Antibody variants against a Roadblock/LAMTOR2 domain-containing protein

A histidine on one of the target's helices stood out as the only residue reached by both CDR3 loops of the starting antibody Fv. The target was a Roadblock/LAMTOR2 domain-containing protein from Cyprinidae, possibly a single domain of it. All structures and outcomes here were computed predictions, and none was confirmed by experiment.

Target sequence: MNEAEKAIKRIQAQKGVEGVIVVNAEGIPIESNLDHQHTLHYTYNFQQLLARTQRMMKDLDPQNEATLLDVQTEKNNILISTAKDYFMIAIKNSREGL

Starting Fv: VH: QVQLQESGPGLVKPSETLSLTCTVSGFSELFVDWHWVRQAPGKGLEWLGVIDQNGKTKYNTPFTSRLTISVDTSKNQFSLKLSSVTAADTAVYYCARGKFYVLEHWGQGTLVTVSS VL: EIVLTQSPDFQSVTPKEKVTITCRASQSVQLYLHWYQQKPDQSPKLLIKHASTLESGIPSRFSGSGSGTDFTLTINSLEAEDAATYYCQQGVSTHVTFGQGTKLEIK

Folding the sequences together gives this model.
């Protein structure tokens, strides 16, 4: 089992996590517990957001890069984290006692 | 190794319901999608519909009023019902298992003839 | 509905030749374009997924390229067993579509 698969199992077991998508270096989802439309829709949009964030970091501080984005919405947190060969999107319920 | 096998009657009368079952054996993965595809003699592949891991279905537009896809996880089976068939529904019917709509595993296909 | 148009519809080919089949989508399918081979009286078999990823067990003479709307399947040195019909399929939509097929025959 590779590191991405191990990470998915740990994240999926956490309380309040309702969705997890793992995306490879080519921008293709390789694991997801969401339906097809949501998987592709989230992958495309958050890949764009991550790419824009990294371009901004390259401009502001070239020796640095974003490793985690936390998008807090009225309904949930959307966490985008990077690893060497992939990024992950986790959708966590914004509930009290998280 | 995942294997899929279609089964059901090879001959169906016009206006009746075509009913097929796909039996899945071998390794079972989570987060897969189950498809039905058909091919009229000498023609191309025509996608009929899908049922996902949550039991949600999507059907190709011409079939929305006639097609039902269902799953029975206790029997490792998913099924197709196509009502009110005509000669135009004569085809080889395939079941397939997908992951993110990549159809990695296909059954051998079963010919269904619609004739009086 | 995303329409996939393959070219050519039919090609008679000589062994050892390089064969190119194209698939054009009516709108962007990103990288979610897949290729299948169907030999006579057999079920389709996945060859290439996500435009260019060769499926396990498929000979390396097969390759795929493209993104967005224009995709190509290439057979670098055709073998007699490659006589078949080839289909592209998009998976970007919940409404799956196939191309019309490209039939290759051996001269």
């Amino acid at each position: 089992m590779n590191e991405a698969e191990k990470a998915i199992k740990r994240i999926q077991a956490q309380k309040g996590v309702e969705g997890v998508i793992v995306v490879n270096a080519e921008g293709i989802p390789i694991e997801s517990n969401l339906d097809h439309q949501h998987t592709l829709h989230y992958t495309y949009n958050f890949q764009q957001l991550l790419a824009r964030t990294q371009r901004m970091m390259k401009d502001l501080d070239p020796q640095n890069e974003a490793t985690l984005l936390d998008v807090q919405t009225e309904k949930n947190n959307i966490l985008i984290s990077t690893a060497k060969d992939y990024f992950m999107i986790a959708i966590k319920n914004s509930r009290e006692g998280l | 190794q995942v294997q899929l096998q279609e089964s059901g009657p090879g001959l169906v009368k016009p206006s009746e319901t075509l009913s097929l079952t796909c039996t899945v054996s071998g390794f079972s993965e989570l987060f897969v999608d189950w498809h039905w595809v058909r091919q009229a003699p000498g023609k191309g592949l025509e996608w009929l519909g899908v049922i996902d891991q949550n039991g949600k279905t999507k059907y190709n537009t011409p079939f929305t009023s006639r097609l039902t896809i269902s799953v029975d996880t206790s029997k490792n089976q998913f099924s197709l019902k196509l009502s009110s068939v005509t000669a135009a529904d004569t085809a080889v019917y395939y079941c397939a298992r997908g992951k993110f709509y990549v159809l990695e595993h296909w059954g051998q296909g079963t010919l269904v003839t619609v004739s009086s | 509905e995303i329409v996939l148009t393959q070219s050519p519809d039919f090609q008679s080919v000589t062994p050892k030749e390089k064969v190119t089949i194209t698939c054009r989508a009516s709108q962007s399918v990103q990288l979610y374009l897949h290729w299948y081979q169907q030999k006579p009286d057999q079920s389709p078999k996945l060859l290439i997924k996500h435009a260019s990823t060769l499926e396990s067990g498929i000979p390396s003479r097969f390759s795929g390229s493209g993104s967005g709307t224009d995709f190509t399947l290439t057979i670098n040195s055709l073998e007699a067993e490659d006589a078949a019909t080839y289909y592209c399929q998009q998976g970007v939509s919940t409404h799956v579509t196939f191309g019309q097929g490209t039939k290759l025959e051996i001269k």

Numbering is sequential along each chain, and binder residues are marked heavy or light. At the start, that histidine, target H36, met heavy Y101, light G91 and light T94. Heavy F31, K99 and F100 covered the target stretch from P29 to N33, while the light chain also reached target I28, P29, Q37 and L40. Each design made one swap in the parent, meaning the best design up to that point.

With heavy F100Y in place, the Fv was predicted to bind far worse than the parent. In CDR-H3, the phenylalanine had rested against target P29, I30, E31, S32 and T39, whereas the tyrosine variant could not be placed reliably. Tyrosine adds only a hydroxyl, so the site may have lacked room or a hydrogen-bond partner for it.

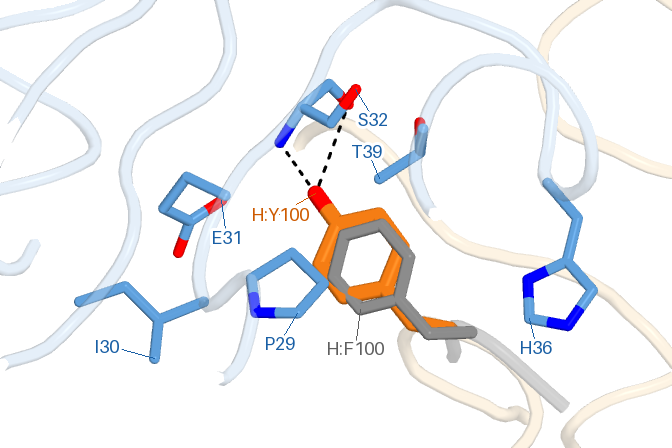
Heavy F100Y is shown with the old side chain in gray, the new one in orange, and target P29, I30, E31, S32, H36 and T39 in blue. Here and below, any dashes link polar atoms that lie close in one sampled model; a bond that most other predictions lack is treated as absent in the text.

The heavy Q53F variant looked like a better binder than the parent in the prediction. The CDR-H2 glutamine had only grazed target loop residues N33 and L34, and phenylalanine packed against both. A broad, rigid ring probably covered this loop better than a flexible polar chain. The swap was carried forward.

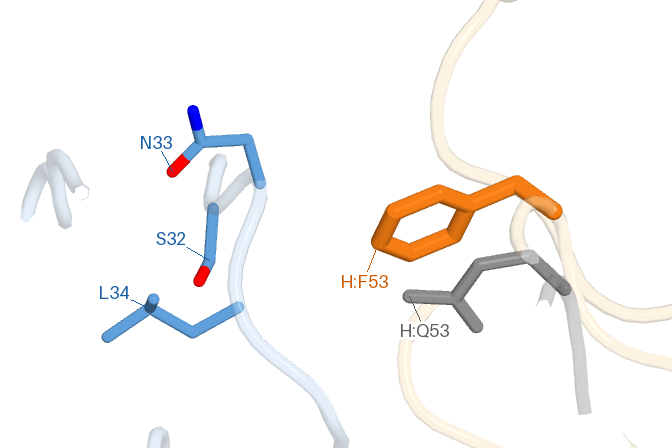
Heavy Q53F is shown beside target S32, N33 and L34.

Versus the parent, light H50M was predicted to be much the weaker binder. The CDR-L2 histidine had leaned on target I28, and with methionine no dependable binding pose emerged. Methionine is ordinarily a reasonable partner for isoleucine, which suggested that the ring's shape or polarity mattered more than hydrophobicity.

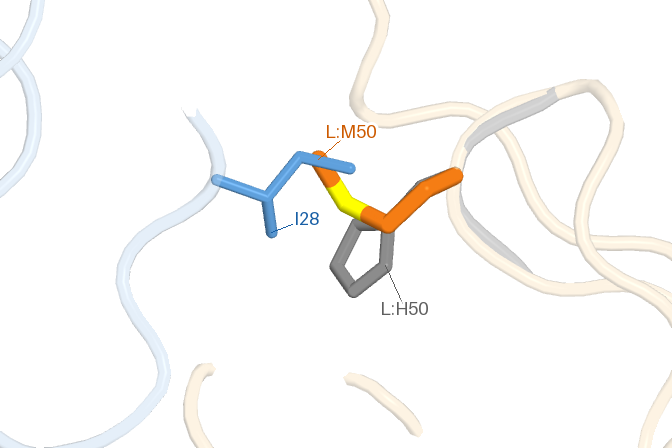
Light H50M is laid onto the earlier design's pose, next to target I28.

In terms of modelled binding, light S93L was a step backward. Serine and leucine alike made only marginal contact from CDR-L3 to target H36. Elsewhere, light T94 lost its packing on target H36, while heavy L30 gained target M1 and heavy F31 gained target E5. The larger side chain may have shifted the Fv without adding useful contact of its own.

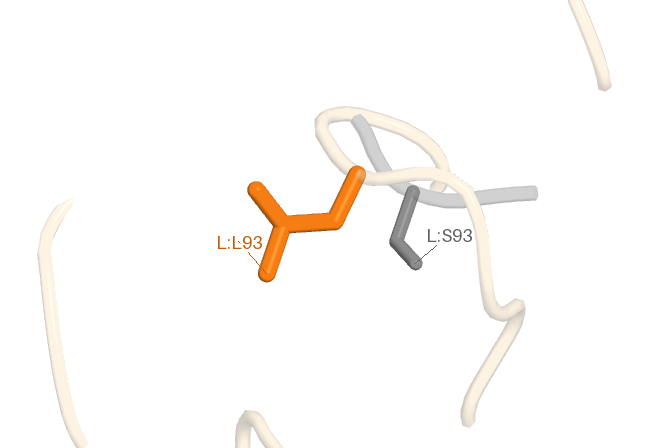
Light S93L is shown with no target residue close enough to draw.

With heavy F100T in place, predicted binding stayed about level, and the parent was retained. Threonine merely brushed target P29 and H36, giving up the ring's broad packing. That this cost so little suggested that the phenylalanine's contacts had come with an offsetting penalty, perhaps crowding.

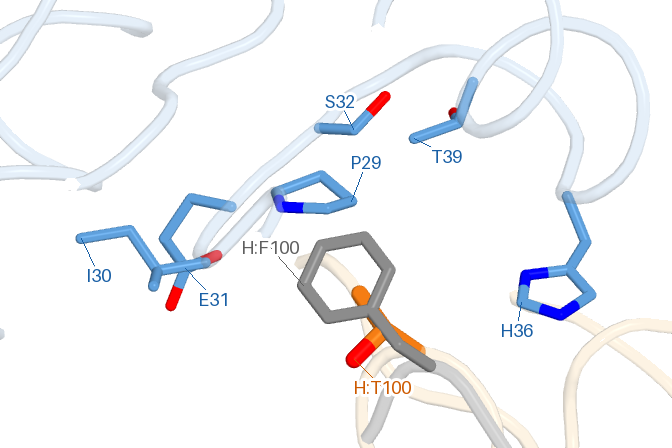
Heavy F100T is shown among target P29, I30, E31, S32, H36 and T39.

Heavy F31L was flagged by the prediction as probably far looser than the parent. This CDR-H1 phenylalanine had spanned target I8 on a helix and target S32 and N33 at the end of a strand. The leucine variant had no trustworthy pose, possibly because a shorter, branched side chain could not bridge those surfaces.

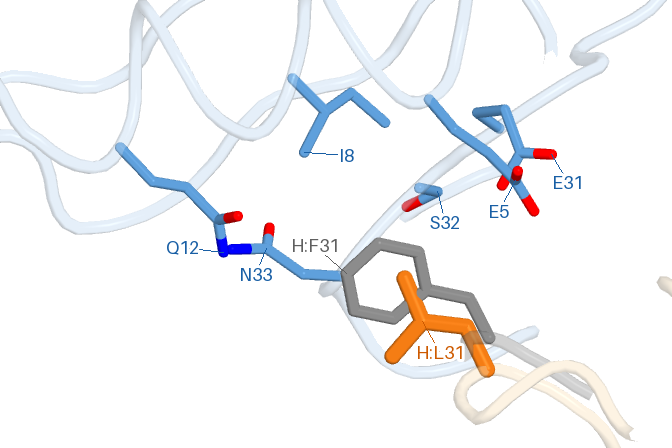
Heavy F31L is shown with target E5, I8, Q12, E31, S32 and N33.

With light S93H in place, the Fv was expected to bind the target worse. Serine's faint touch on target H36 gave way to no lasting contact. As with leucine, light T94 came off target H36 while heavy L30 and F31 picked up target M1 and E5, respectively. The repeated pattern pointed to added bulk as the likely trouble.

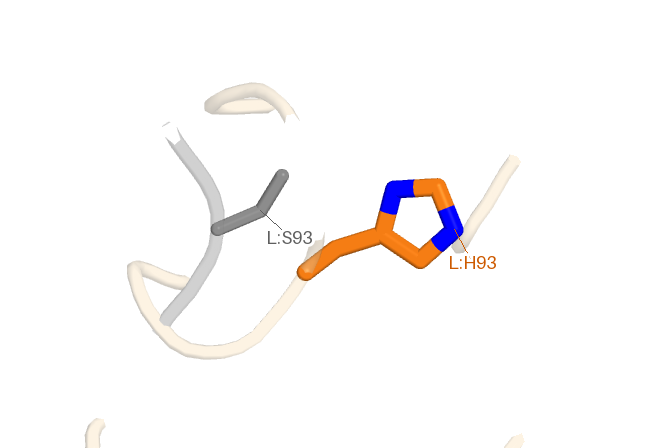
Light S93H is shown without target residues, none lying near enough.

The heavy F53I variant looked like a worse binder than the parent when modelled. Isoleucine kept the contact with target N33 but lost the one with target L34. Being hydrophobic was apparently not enough here, and the ring's reach or flat face probably contributed.

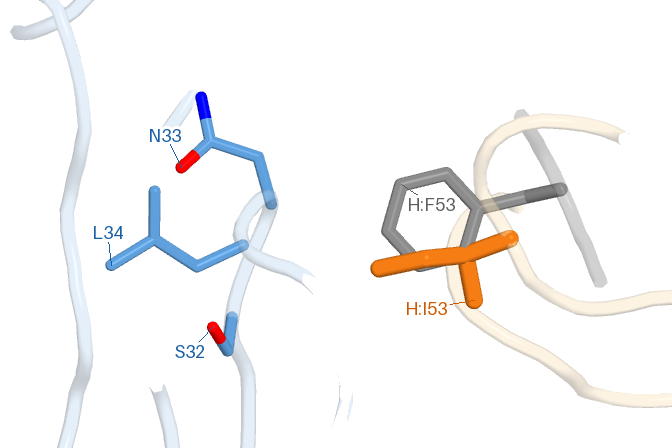
Heavy F53I is shown beside target S32, N33 and L34.

Versus the parent, heavy K99Y was computed to be a far weaker binder. The CDR-H3 lysine had formed salt bridges with target E5 and E31, and the variant could not be positioned with confidence. A neutral ring cannot supply that charge pairing, which likely accounted for the loss.

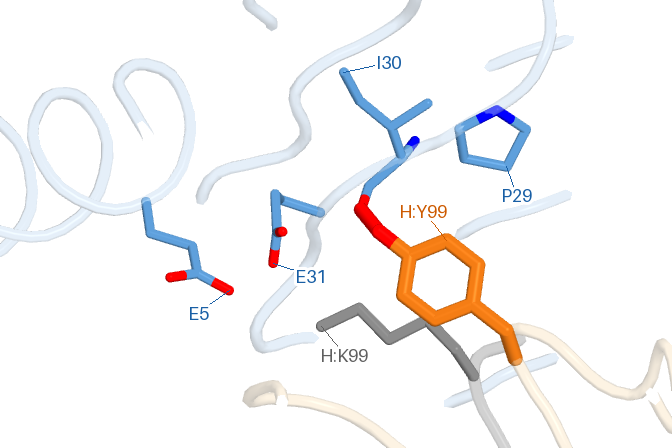
Heavy K99Y is shown with target E5, P29, I30 and E31.

In terms of predicted binding, heavy F100L was a large improvement over the parent. Leucine packed only on target P29 and I30, dropping the ring's contacts with target E31, S32 and T39. Around it, new packing appeared between heavy F31 and target E5, heavy K99 and target E31, and light V92 and target L40. One reading fitted all the residues tried here: the aromatic rings were too bulky, threonine was too small to pack well, and leucine filled the hydrophobic spot while letting its neighbors settle. This design, which also held heavy Q53F, became the parent.

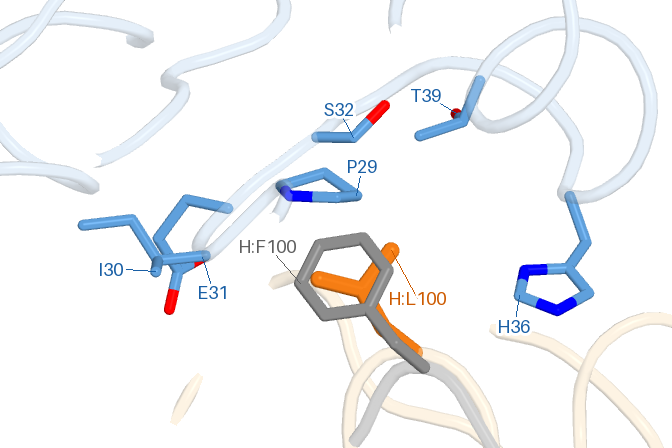
Heavy F100L is shown among target P29, I30, E31, S32, H36 and T39.

With light Y32V in place, predicted binding fell sharply. The CDR-L1 tyrosine had lain against target P29 and L40. Valine held no consistent contact, and light V92 also lost target L40. Aromatic rings pack well on proline, and valine was probably too short to reach this patch.

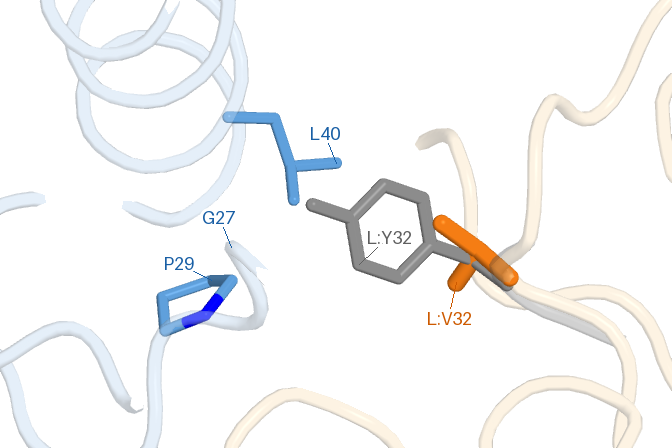
Light Y32V is shown near target G27, P29 and L40.

Light Y32N was flagged as far looser than the parent in the modelling. Asparagine lost target P29 and scarcely reached target L40. Heavy F31 also left target E5 and light T94 left target H36, though heavy E29 moved away from the like-charged target E31. With a small polar and a small nonpolar residue both faring badly, the position seemed to need the large ring.

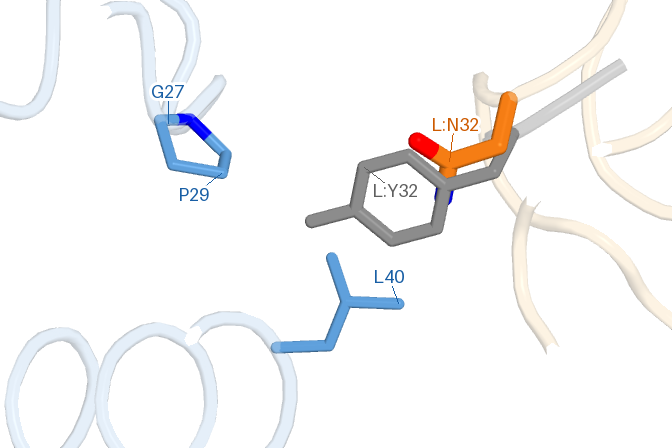
Light Y32N is shown near target G27, P29 and L40.

With heavy L30W in place, the Fv was predicted to bind much worse. Both CDR-H1 residues made a backbone hydrogen bond to target E5 and packed against target E5 and K9. Heavy F31 even added a backbone hydrogen bond to target E5, so the contacts did not explain the drop.

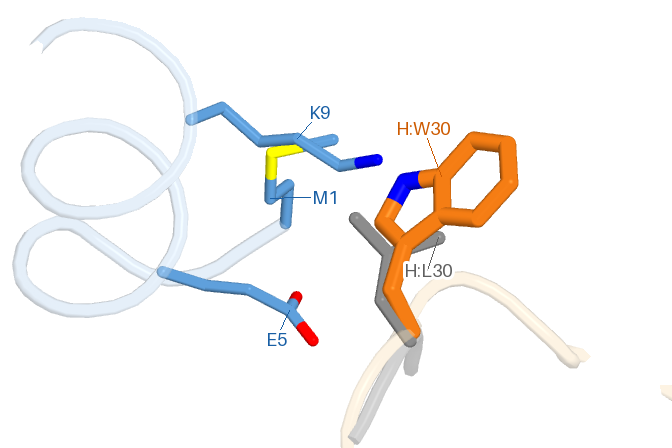
Heavy L30W is shown with target M1, E5 and K9.

The heavy Y101N variant looked like a poorer binder than the parent in the prediction. Asparagine still touched target H36 from CDR-H3, as tyrosine had, and heavy L100 gained target T39. The contacts alone left the result unexplained, although a small amide may offer histidine less surface than an aromatic ring does.

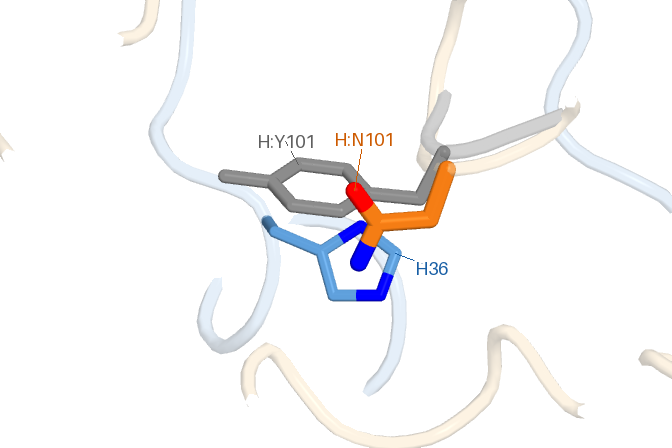
Heavy Y101N is shown next to target H36.

Versus the parent, light S93I was expected to be the weaker binder by a wide margin. Serine had skimmed target H36, isoleucine skimmed target H36 and Q37, and heavy L100 gained target T39. These small changes hardly accounted for the outcome. Taken with leucine and histidine, it suggested that this part of CDR-L3 tolerated bulk poorly.

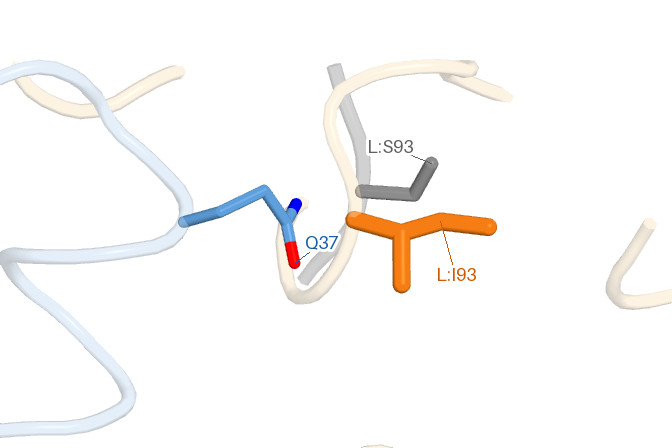
Light S93I is shown next to target Q37.

In terms of computed binding, heavy F27W was neither a clear gain nor a clear loss. Neither ring kept up contact with the target, so this CDR-H1 position probably accepted a larger aromatic without disturbing the interface. The parent stayed as it was.

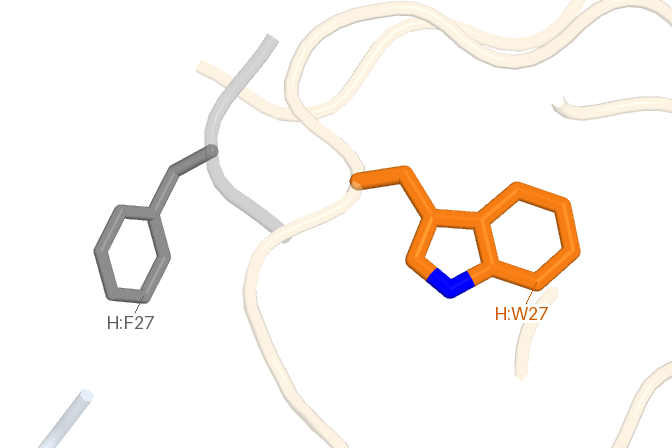
Heavy F27W is shown with the old binder laid onto the new pose and no target residue close enough to draw.

With heavy K99E in place, predicted binding fell steeply. The parent's lysine had packed against target E31 and formed a salt bridge with it, while the glutamate variant yielded no reliable complex. An acid facing an acid would be expected to repel, and together with the tyrosine result this argued for a positive charge here.

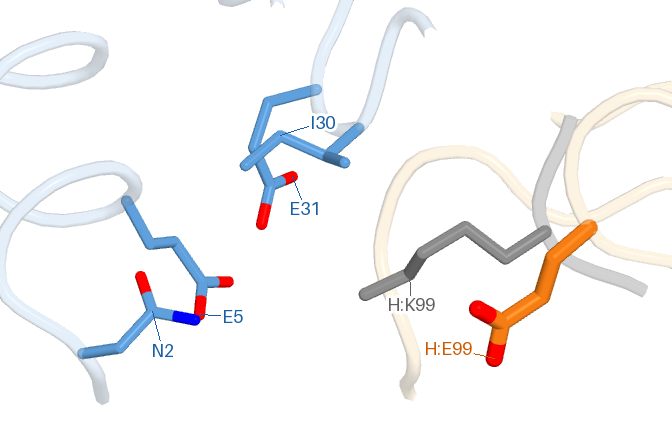
Heavy K99E is shown with target N2, E5, I30 and E31.

Light G91S was flagged by the prediction as probably tighter than the parent. Serine preserved glycine's backbone hydrogen bond to target H36. Nearby, light T94 gained packing on target Q37 and light V92 lost it on target L40. Since serine made no new contact itself, it may have helped by steadying CDR-L3, being less flexible than glycine. The swap was kept.

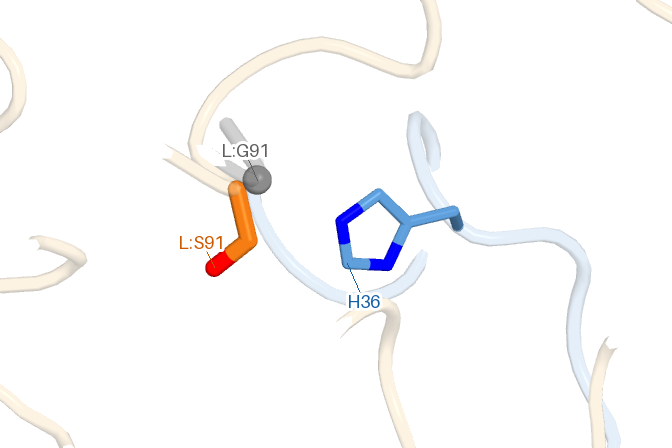
Light G91S is shown next to target H36.

The best design overall combined heavy Q53F/F100L with light G91S. It was predicted to bind far better than the starting Fv, and its interface was modelled with confidence.

Final Fv: VH: QVQLQESGPGLVKPSETLSLTCTVSGFSELFVDWHWVRQAPGKGLEWLGVIDFNGKTKYNTPFTSRLTISVDTSKNQFSLKLSSVTAADTAVYYCARGKLYVLEHWGQGTLVTVSS VL: EIVLTQSPDFQSVTPKEKVTITCRASQSVQLYLHWYQQKPDQSPKLLIKHASTLESGIPSRFSGSGSGTDFTLTINSLEAEDAATYYCQQSVSTHVTFGQGTKLEIK

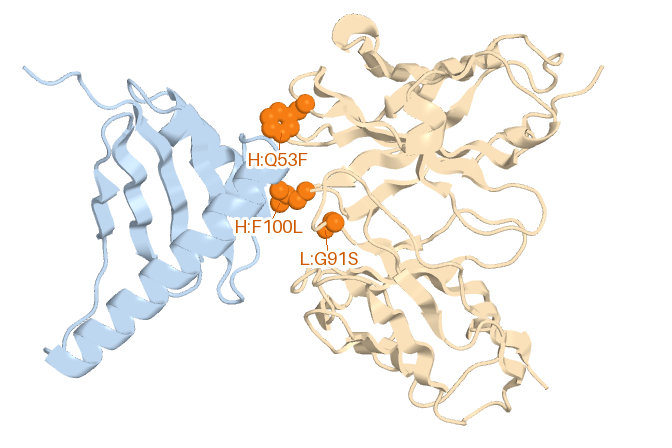
The whole final complex is shown with the target in pale blue, the binder in pale orange, and the side chains that differ from the start as orange spheres.

For this target, the predictions favored a positive charge at heavy 99 facing target E31, next to a medium-sized aliphatic side chain at heavy 100 on target P29 and I30. Leucine there outdid phenylalanine despite touching less of the target. Around that pair they favored rings: heavy F31 across target E5, I8, S32 and N33, heavy F53 on target N33, light Y32 on target P29 and L40, and light H50 on target I28. Target H36 was best served by the ring of heavy Y101 and a backbone hydrogen bond from serine at light 91, with light T94 packed alongside.

The predictions counted against a neutral ring or an acid at heavy 99, aromatics at heavy 100 (especially tyrosine), tryptophan in place of heavy L30, and bulky side chains in place of light S93. They also favored keeping the rings at heavy 31, 53 and 101 and at light 32 and 50, where every replacement tried lowered predicted binding.